# Fitting a nanobody to a DUF433 surface

The binder covers a patch of helices and loops on a bacterial DUF433 domain-containing protein. The helices present a cluster of aspartates, a tyrosine and a lysine, while the loops add hydrophobic side chains and an arginine.

Target sequence: MKPEQEEPLVVRDSDILGGIPVFAGTRVPVKTLTDYLEKGHPLDDFLDDFPTVRRAQAQRVLALLGQKLVEQIAA

Starting nanobody (VHH): QLQLVESGGGLVQAGGSLRLSCTASGSSNLMGWFRQGPGKEREFVAYITRSAGLPYYADSVKGRFTISRDNAKNTLYLQMNSLKSEDTAVYYCAALSDDGRTADVWGKGTRVTVSS

Modelled complex:
């Protein structure tokens, strides 16, 4: 299995907010993205406020979350 | 270099209201307020994002304080209602890193005293 230090999508670092999941290469919590969308803000507002997160990175996280939910229900 | 100047502190009776302002010399994505009460460590109060204007509050002030910003004026506000003696502190404006808790730049602070 490949080490996570190369371009992982999401990481935990104990020095960042006690190790909550953040976008790799940033200090931005994944939960911040979902908070924006839940409150009716478009992805572009999130990306503008947190420019260290790349669009492709945010889109992949959203796709993965949807896939995991579908997989859980289909089991 | 980004500079932050707070104003609006003063003496107010418990149950009263006060509005703090912070003028910034430039733009920052996350801006917020911290406070330090007598004999206490500096603690987070609230932050707000630039584009969406999405606020986040410490539990101790939720429902009583409202953070807002005017991006055209590079000005951050904190509306403080239903003030308690526990809110007595020096309030600091801060520009925050993307984690919403680490201050990159601090203001000099404005004192708020809540009397009974």
């Amino acid at each position: 299995m490949k080490p996570e230090q190369e371009e992982p999508l999401v990481v935990r670092d104990s020095d960042i907010l006690g190790g909550i999941p953040v976008f790799a290469g940033t200090r931005v919590p994944v939960k911040t993205l979902t908070d924006y969308l839940e409150k009716g803000h478009p992805l572009d507002d999130f990306l503008d406020d947190f420019p260290t997160v790349r669009r492709a990175q945010a889109q992949r996280v959203l796709a993965l979350l949807g896939q995991k939910l579908v997989e859980q229900i289909a089991a | 270099q980004l500079q932050l100047v707070e104003s609006g502190g003063g003496l107010v009776q418990a149950g009263g209201s006060l509005r703090l302002s912070c003028t910034a010399s430039g733009s920052s994505n996350l801006m917020g307020w911290f406070r330090q009460g007598p004999g206490k460590e500096r603690e987070f109060v609230a932050y707000i994002t630039r584009s969406a204007g999405l606020p986040y509050y410490a539990d101790s002030v939720k429902g009583r304080f409202t953070i807002s910003r005017d991006n055209a004026k590079n000005t951050l506000y904190l509306q403080m209602n239903s003030l308690k003696s526990e809110d007595t502190a020096v309030y600091y404006c801060a520009a925050l890193s993307d984690d919403g808790r680490t201050a990159d730049v601090w203001g000099k602070g404005t004192r708020v005293t809540v009397s009974s």

Every complex here is modeled and every binding outcome is a prediction, so nothing is measured. Numbering runs sequentially along each chain, without an antibody scheme.

At the start, binder N29, L30 and residues 49 to 52 gather around target Y36, D48, D49 and F50. Binder L54 lies by target Y36 and K39, while D98, D99 and R101 face the target's loops. Target residues are always labeled as such. Each design is made from the working design, the best so far, and compared with it.

## The acidic patch and neighboring loops

Problem: Design 1 changes N to Y at position 29 and D to I at position 98. What happens?

Solution: Computed binding goes down sharply. N29 hydrogen-bonds to the backbone of target D49, while D98 hydrogen-bonds to target T52 and rests against target V28 and F50. The variant cannot be placed reliably, and neither edit can be blamed alone.

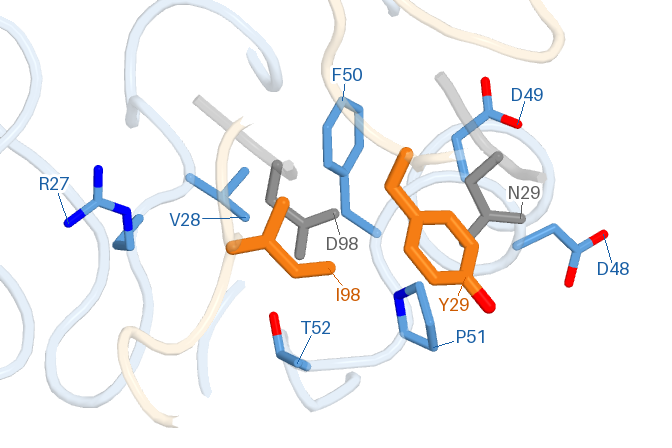
N to Y at position 29 and D to I at position 98 appear near target D49, F50 and T52, with old side chains gray, new ones orange and target residues blue. Only one of the repeated predictions is pictured each time, with dashes for its possible hydrogen bonds; the text counts only contacts that most of the models share.

Problem: Design 2 changes R to T at position 101. How does it fare?

Solution: The edit is expected to hurt badly. R101 lies against target L17, and threonine may be too short to reach it, though the new arrangement is uncertain.

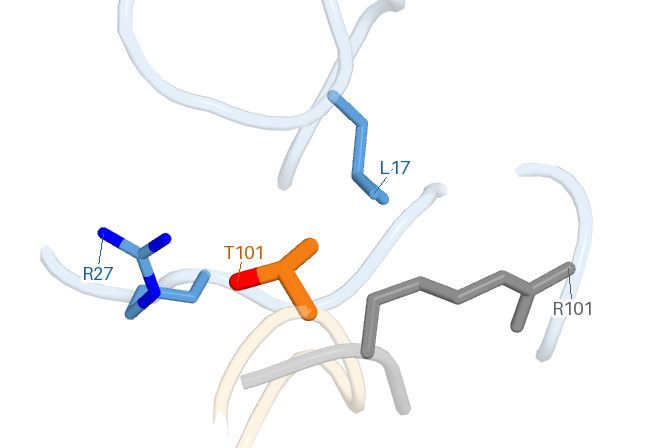
R to T at position 101 is overlaid on the earlier pose beside target L17 and R27.

Problem: What follows from S to D at position 51 in design 3?

Solution: Computed binding drops steeply. S51 hydrogen-bonds to target D48 and D49. No dependable pose emerges for the variant, but another negative charge beside two aspartates would plausibly be repelled.

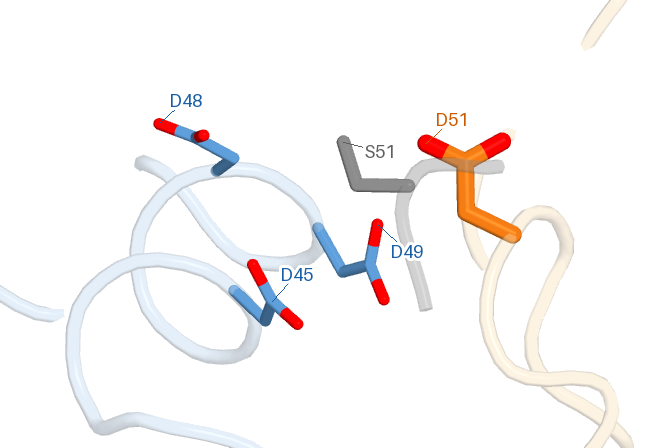
S to D at position 51 is shown with target D45, D48 and D49.

Problem: Design 4 pairs T to Y at position 49 with R to H at position 50. Does that help or hurt?

Solution: It is expected to hurt greatly. T49 nestles among target Y36, D49 and F50, hydrogen-bonding to the first two, and R50 forms a salt bridge with target D48. Tyrosine may crowd this spot, and histidine is usually uncharged, but neither explanation is isolated and the variant's placement is unclear.

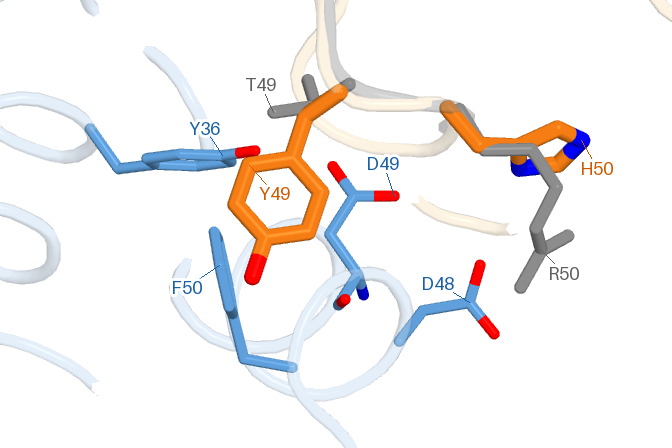
T to Y at position 49 and R to H at position 50 are overlaid on the earlier pose near target Y36, D48, D49 and F50.

Problem: Design 5 combines S to I at position 51 with D to N at position 98. What is the effect?

Solution: Computed binding goes down. Isoleucine has no hydroxyl to offer target D48 and D49, and asparagine removes the charge beside target T52. Either could matter, and the new contacts cannot be read with confidence.

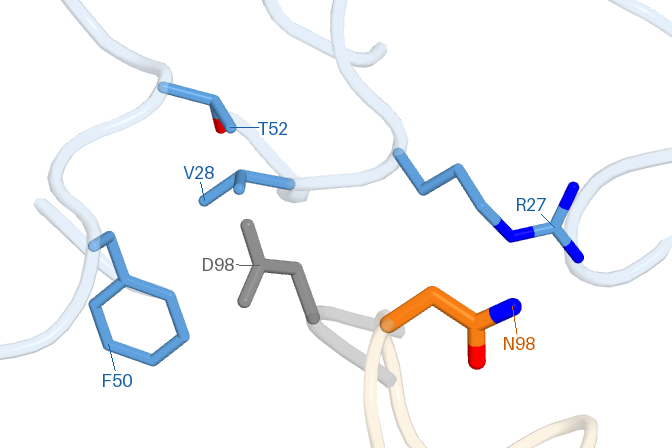
D to N at position 98 is overlaid on the earlier pose near target V28, F50 and T52.

Problem: How does D to Y at position 99 affect design 6?

Solution: It is expected to hurt. D99 touches target L17 and forms a salt bridge with target R27. The variant's geometry is uncertain, but neutral tyrosine cannot supply that charge pairing.

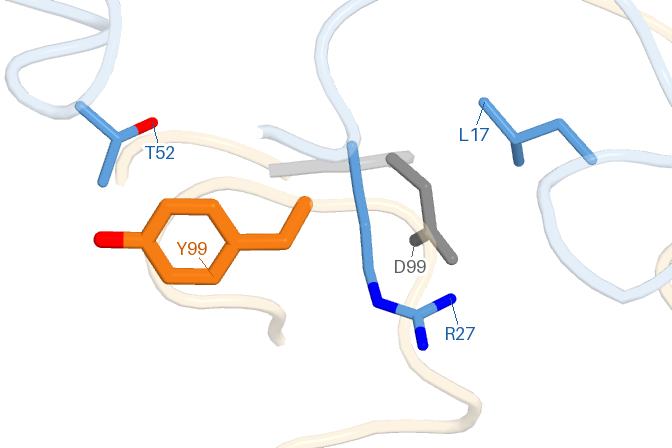
D to Y at position 99 appears with target L17, R27 and T52.

Problem: Design 7 changes D to E at position 98. What happens?

Solution: Computed binding goes up. E98 keeps the contact with target V28 and the hydrogen bond to target T52. It leaves target F50 but reaches target T26 and R27, hydrogen-bonding to the latter's backbone. The extra methylene seems to bring the same acidic group within reach of another partner. E98 joins the working design.

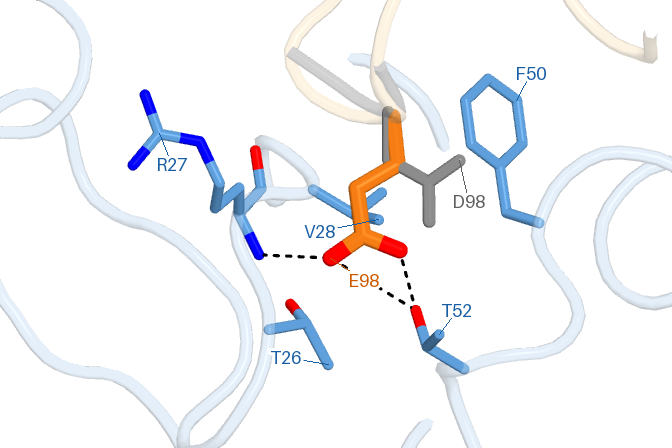
D to E at position 98 is shown among target T26, R27, V28, F50 and T52.

## The aromatic center and its flanks

Problem: Design 8 carries N to R at position 29 and A to T at position 52. How does it compare?

Solution: Computed binding falls a long way. N29 hydrogen-bonds to the backbone of target D49, and A52 sits against target Y36 and H41. Both replacements are larger and may fit poorly, though no trustworthy pose shows whether either does.

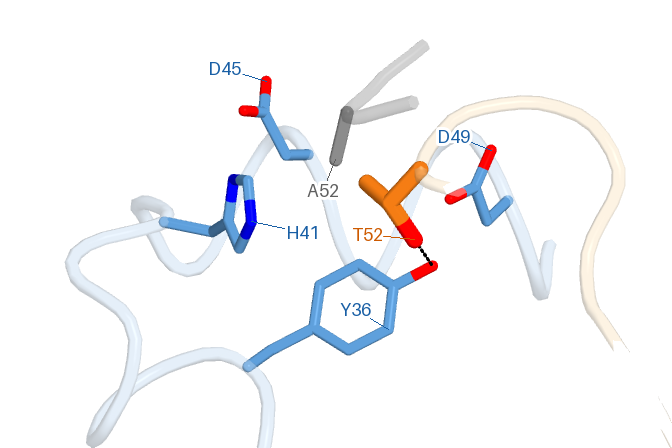
A to T at position 52 appears beside target Y36, H41, D45 and D49.

Problem: What does L to F at position 30 do in design 9?

Solution: The edit is expected to hurt severely. L30 makes a hydrophobic contact with target F50. Phenylalanine is also hydrophobic, so the trouble may be its broad, rigid shape, although the model leaves its placement unresolved.

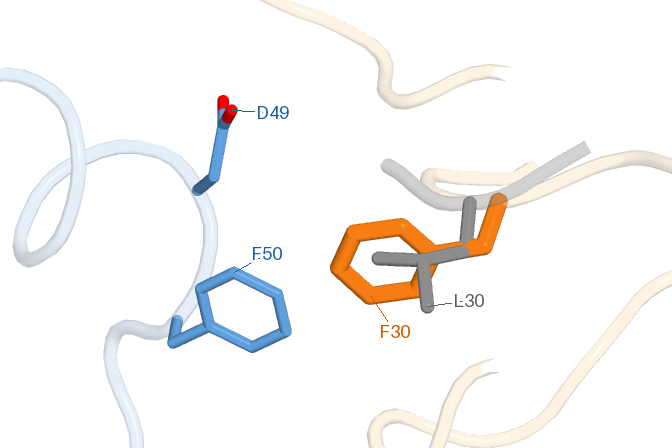
L to F at position 30 is drawn with target D49 and F50.

Problem: Design 10 changes R to G at position 50. What is the result?

Solution: Computed binding stays about level. In this working design, R50 only grazes target D48 and D49, so there may be little to lose. Glycine just brushes target Y36 and D49. Elsewhere, T49 loses its hydrogen bond and packing with target D49, while L54 gains contact with target D35. The working design keeps R50.

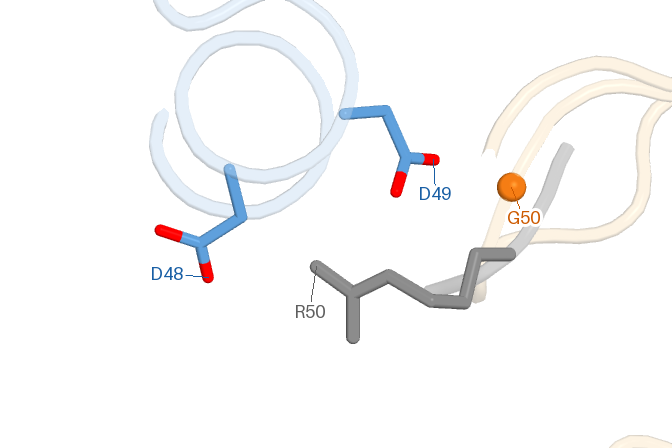
R to G at position 50 appears near target D48 and D49.

Problem: How does design 11 fare with D to I at position 99?

Solution: Computed binding goes down heavily, and no reliable pose is found. Isoleucine might suit target L17, but like tyrosine it cannot form the salt bridge with target R27. Together, the two results suggest that the negative charge matters here.

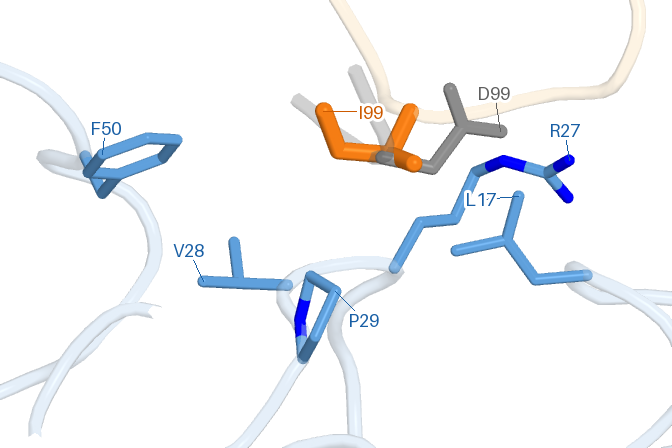
D to I at position 99 is overlaid on the earlier pose near target L17, R27 and V28.

Problem: Design 12 changes L to M at position 54. Does that help or hurt?

Solution: It is expected to help greatly. L54 contacts target Y36 and K39, and methionine keeps both while extending to target D35 and H41. Its flexible, unbranched chain probably follows this surface more closely. N29 also settles against target D49. The working design now carries M54 and E98.

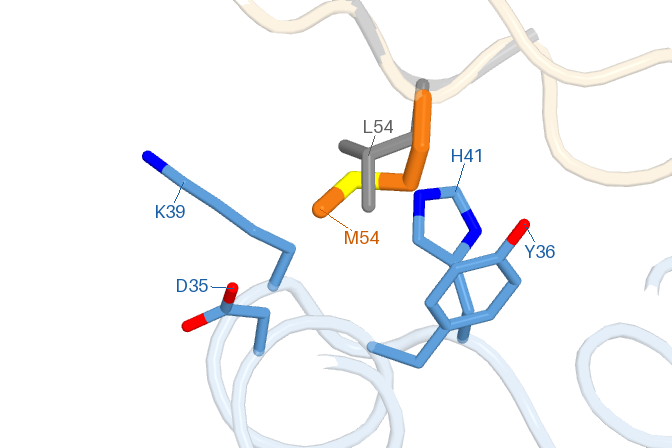
L to M at position 54 is shown with target D35, Y36, K39 and H41.

## The helical face and the adjoining loop

Problem: What follows from R to K at position 50 in design 13?

Solution: Computed binding hardly moves. Here R50 has a backbone hydrogen bond with target D49 but no salt bridge. Lysine keeps the charge and only skims that residue, while Y56 gains contact with target D35. The working design is unchanged.

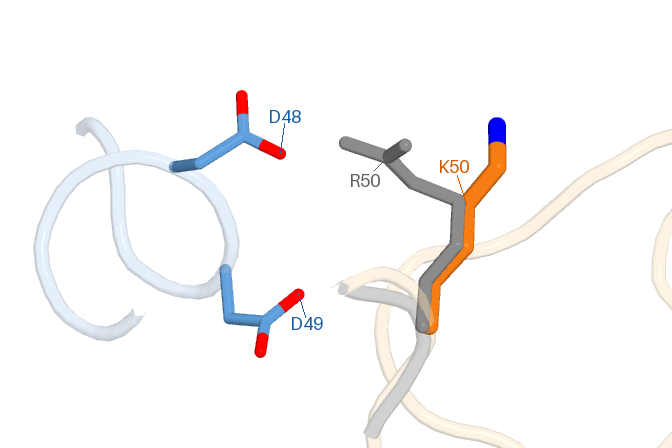
R to K at position 50 is drawn beside target D48 and D49.

Problem: Design 14 pairs S to R at position 51 with E to Y at position 98. What happens?

Solution: Computed binding rises. R51 gives up serine's side-chain hydrogen bond to target D49, keeps the backbone one, and forms salt bridges with target D45 and D48. A long, positive side chain plausibly suits this acidic patch.

Y98 gives up glutamate's hydrogen bonds and its contacts with target R27 and V28, lying instead along target F50, P51 and T52. Elsewhere, N29 adds a hydrogen bond to the backbone of target D48, and Y56 meets target D35. Neither edit can be credited alone, and both enter the working design.

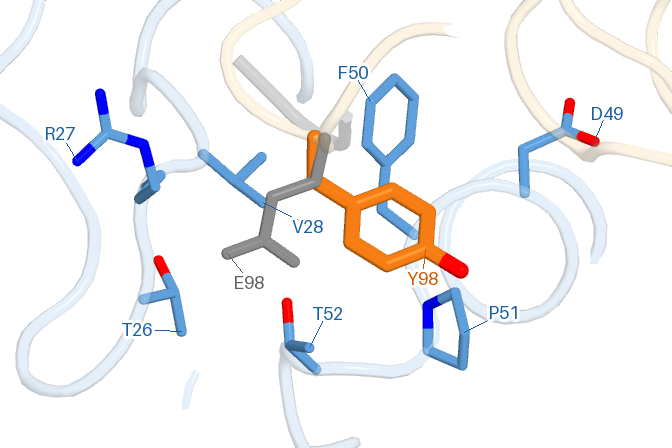
E to Y at position 98 appears among target R27, V28, F50, P51 and T52.

Problem: Design 15 combines N to Y at position 29 with M to N at position 54. How does it compare?

Solution: The pair is expected to hurt badly, and the new contacts are uncertain. Tyrosine may disrupt the hydrogen bonds from N29 to the backbone of target D48 and D49. Short, polar asparagine may lose methionine's packing against target D35, Y36 and K39. Y29 also appears in design 1, but again with a second edit, so its own share is unknown.

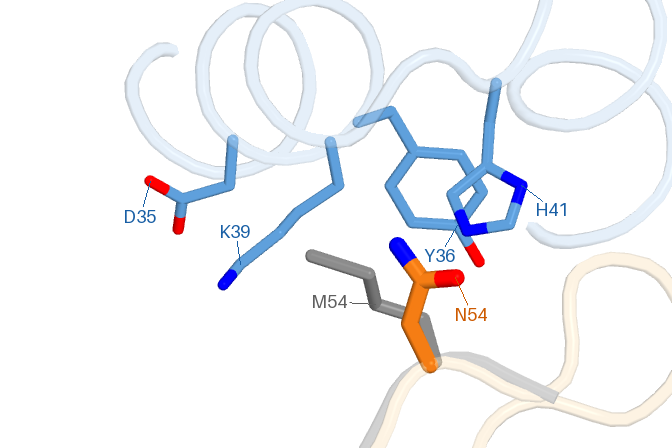
M to N at position 54 is overlaid on the earlier pose near target D35, Y36, K39 and H41.

Problem: Design 16 changes R to S at position 50. What is the effect?

Solution: Computed binding goes down sharply. In this working design R50 forms a salt bridge with target D48, which serine loses while keeping the backbone hydrogen bond to target D49. That bridge is absent from the parents of the glycine and lysine designs, which may explain why those edits are tolerated.

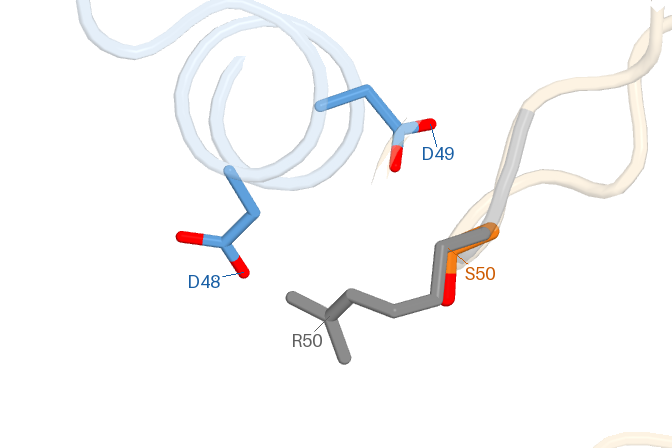
R to S at position 50 is shown with target D48 and D49.

Problem: Design 17 carries R to Q at position 50 and Y to F at position 98. How does it fare?

Solution: A large drop in computed binding follows. Glutamine also keeps the backbone bond and loses the salt bridge. F98 stays against target P51 and T52 but leaves target F50. Packing also disappears between N29 and target D49, and between Y56 and target D35. Design 16 makes the lost bridge a reasonable suspect, but the missing hydroxyl may contribute too.

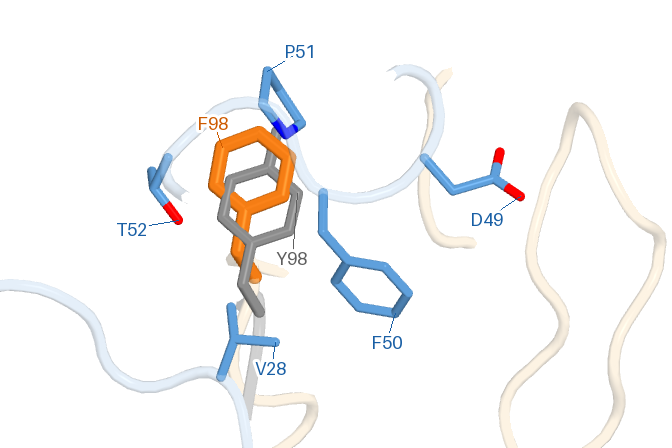
Y to F at position 98 is drawn near target F50, P51 and T52.

Problem: What does A to K at position 52 do in design 18?

Solution: It is expected to hurt greatly. A52 tucks against target Y36 and H41 and makes a backbone hydrogen bond with target D49. Despite the acidic residues nearby, lysine probably needs more room than this spot offers, though there is no dependable pose to confirm it.

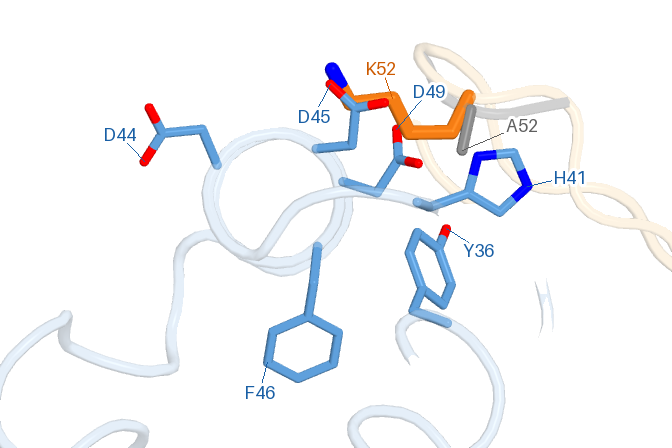
A to K at position 52 is overlaid on the earlier pose near target Y36, H41, D45 and D49.

## The whole interface

Design 14 is the best overall, with computed binding far above the start. Its net edits are S to R at position 51, L to M at position 54 and D to Y at position 98.

Final sequence: QLQLVESGGGLVQAGGSLRLSCTASGSSNLMGWFRQGPGKEREFVAYITRRAGMPYYADSVKGRFTISRDNAKNTLYLQMNSLKSEDTAVYYCAALSYDGRTADVWGKGTRVTVSS

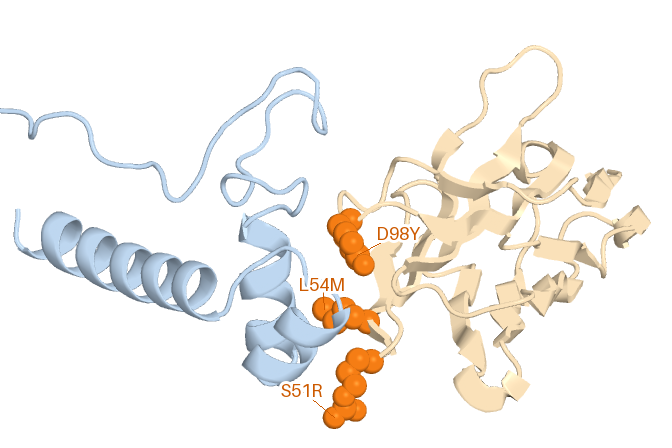
The final complex shows the target in pale blue and the binder in pale orange, with side chains that differ from the start as orange spheres.

The predictions favor a binder that matches charge locally. Arginines at positions 50 and 51 complement the patch formed by target D45 and D48, although the value of R50 appears to depend on the rest of the design. Aspartate at position 99 complements target R27.

For packing, they favor flexible methionine at position 54 along target D35, Y36 and K39, leucine at 30 against target F50, and arginine at 101 beside target L17. At position 98, glutamate outperforms aspartate, and tyrosine along target F50, P51 and T52 is favored in company with R51. The best design also keeps compact N29, T49 and A52, which hydrogen-bond with target D49.

The predictions argue against an acid at position 51, a hydrophobic replacement at 99, phenylalanine at 30, threonine at 101, lysine at 52, and a neutral side chain at 50 when arginine there bridges to target D48. On the weaker evidence of paired edits, they also discourage bulky residues at 29 and 49 and a short polar one at 54.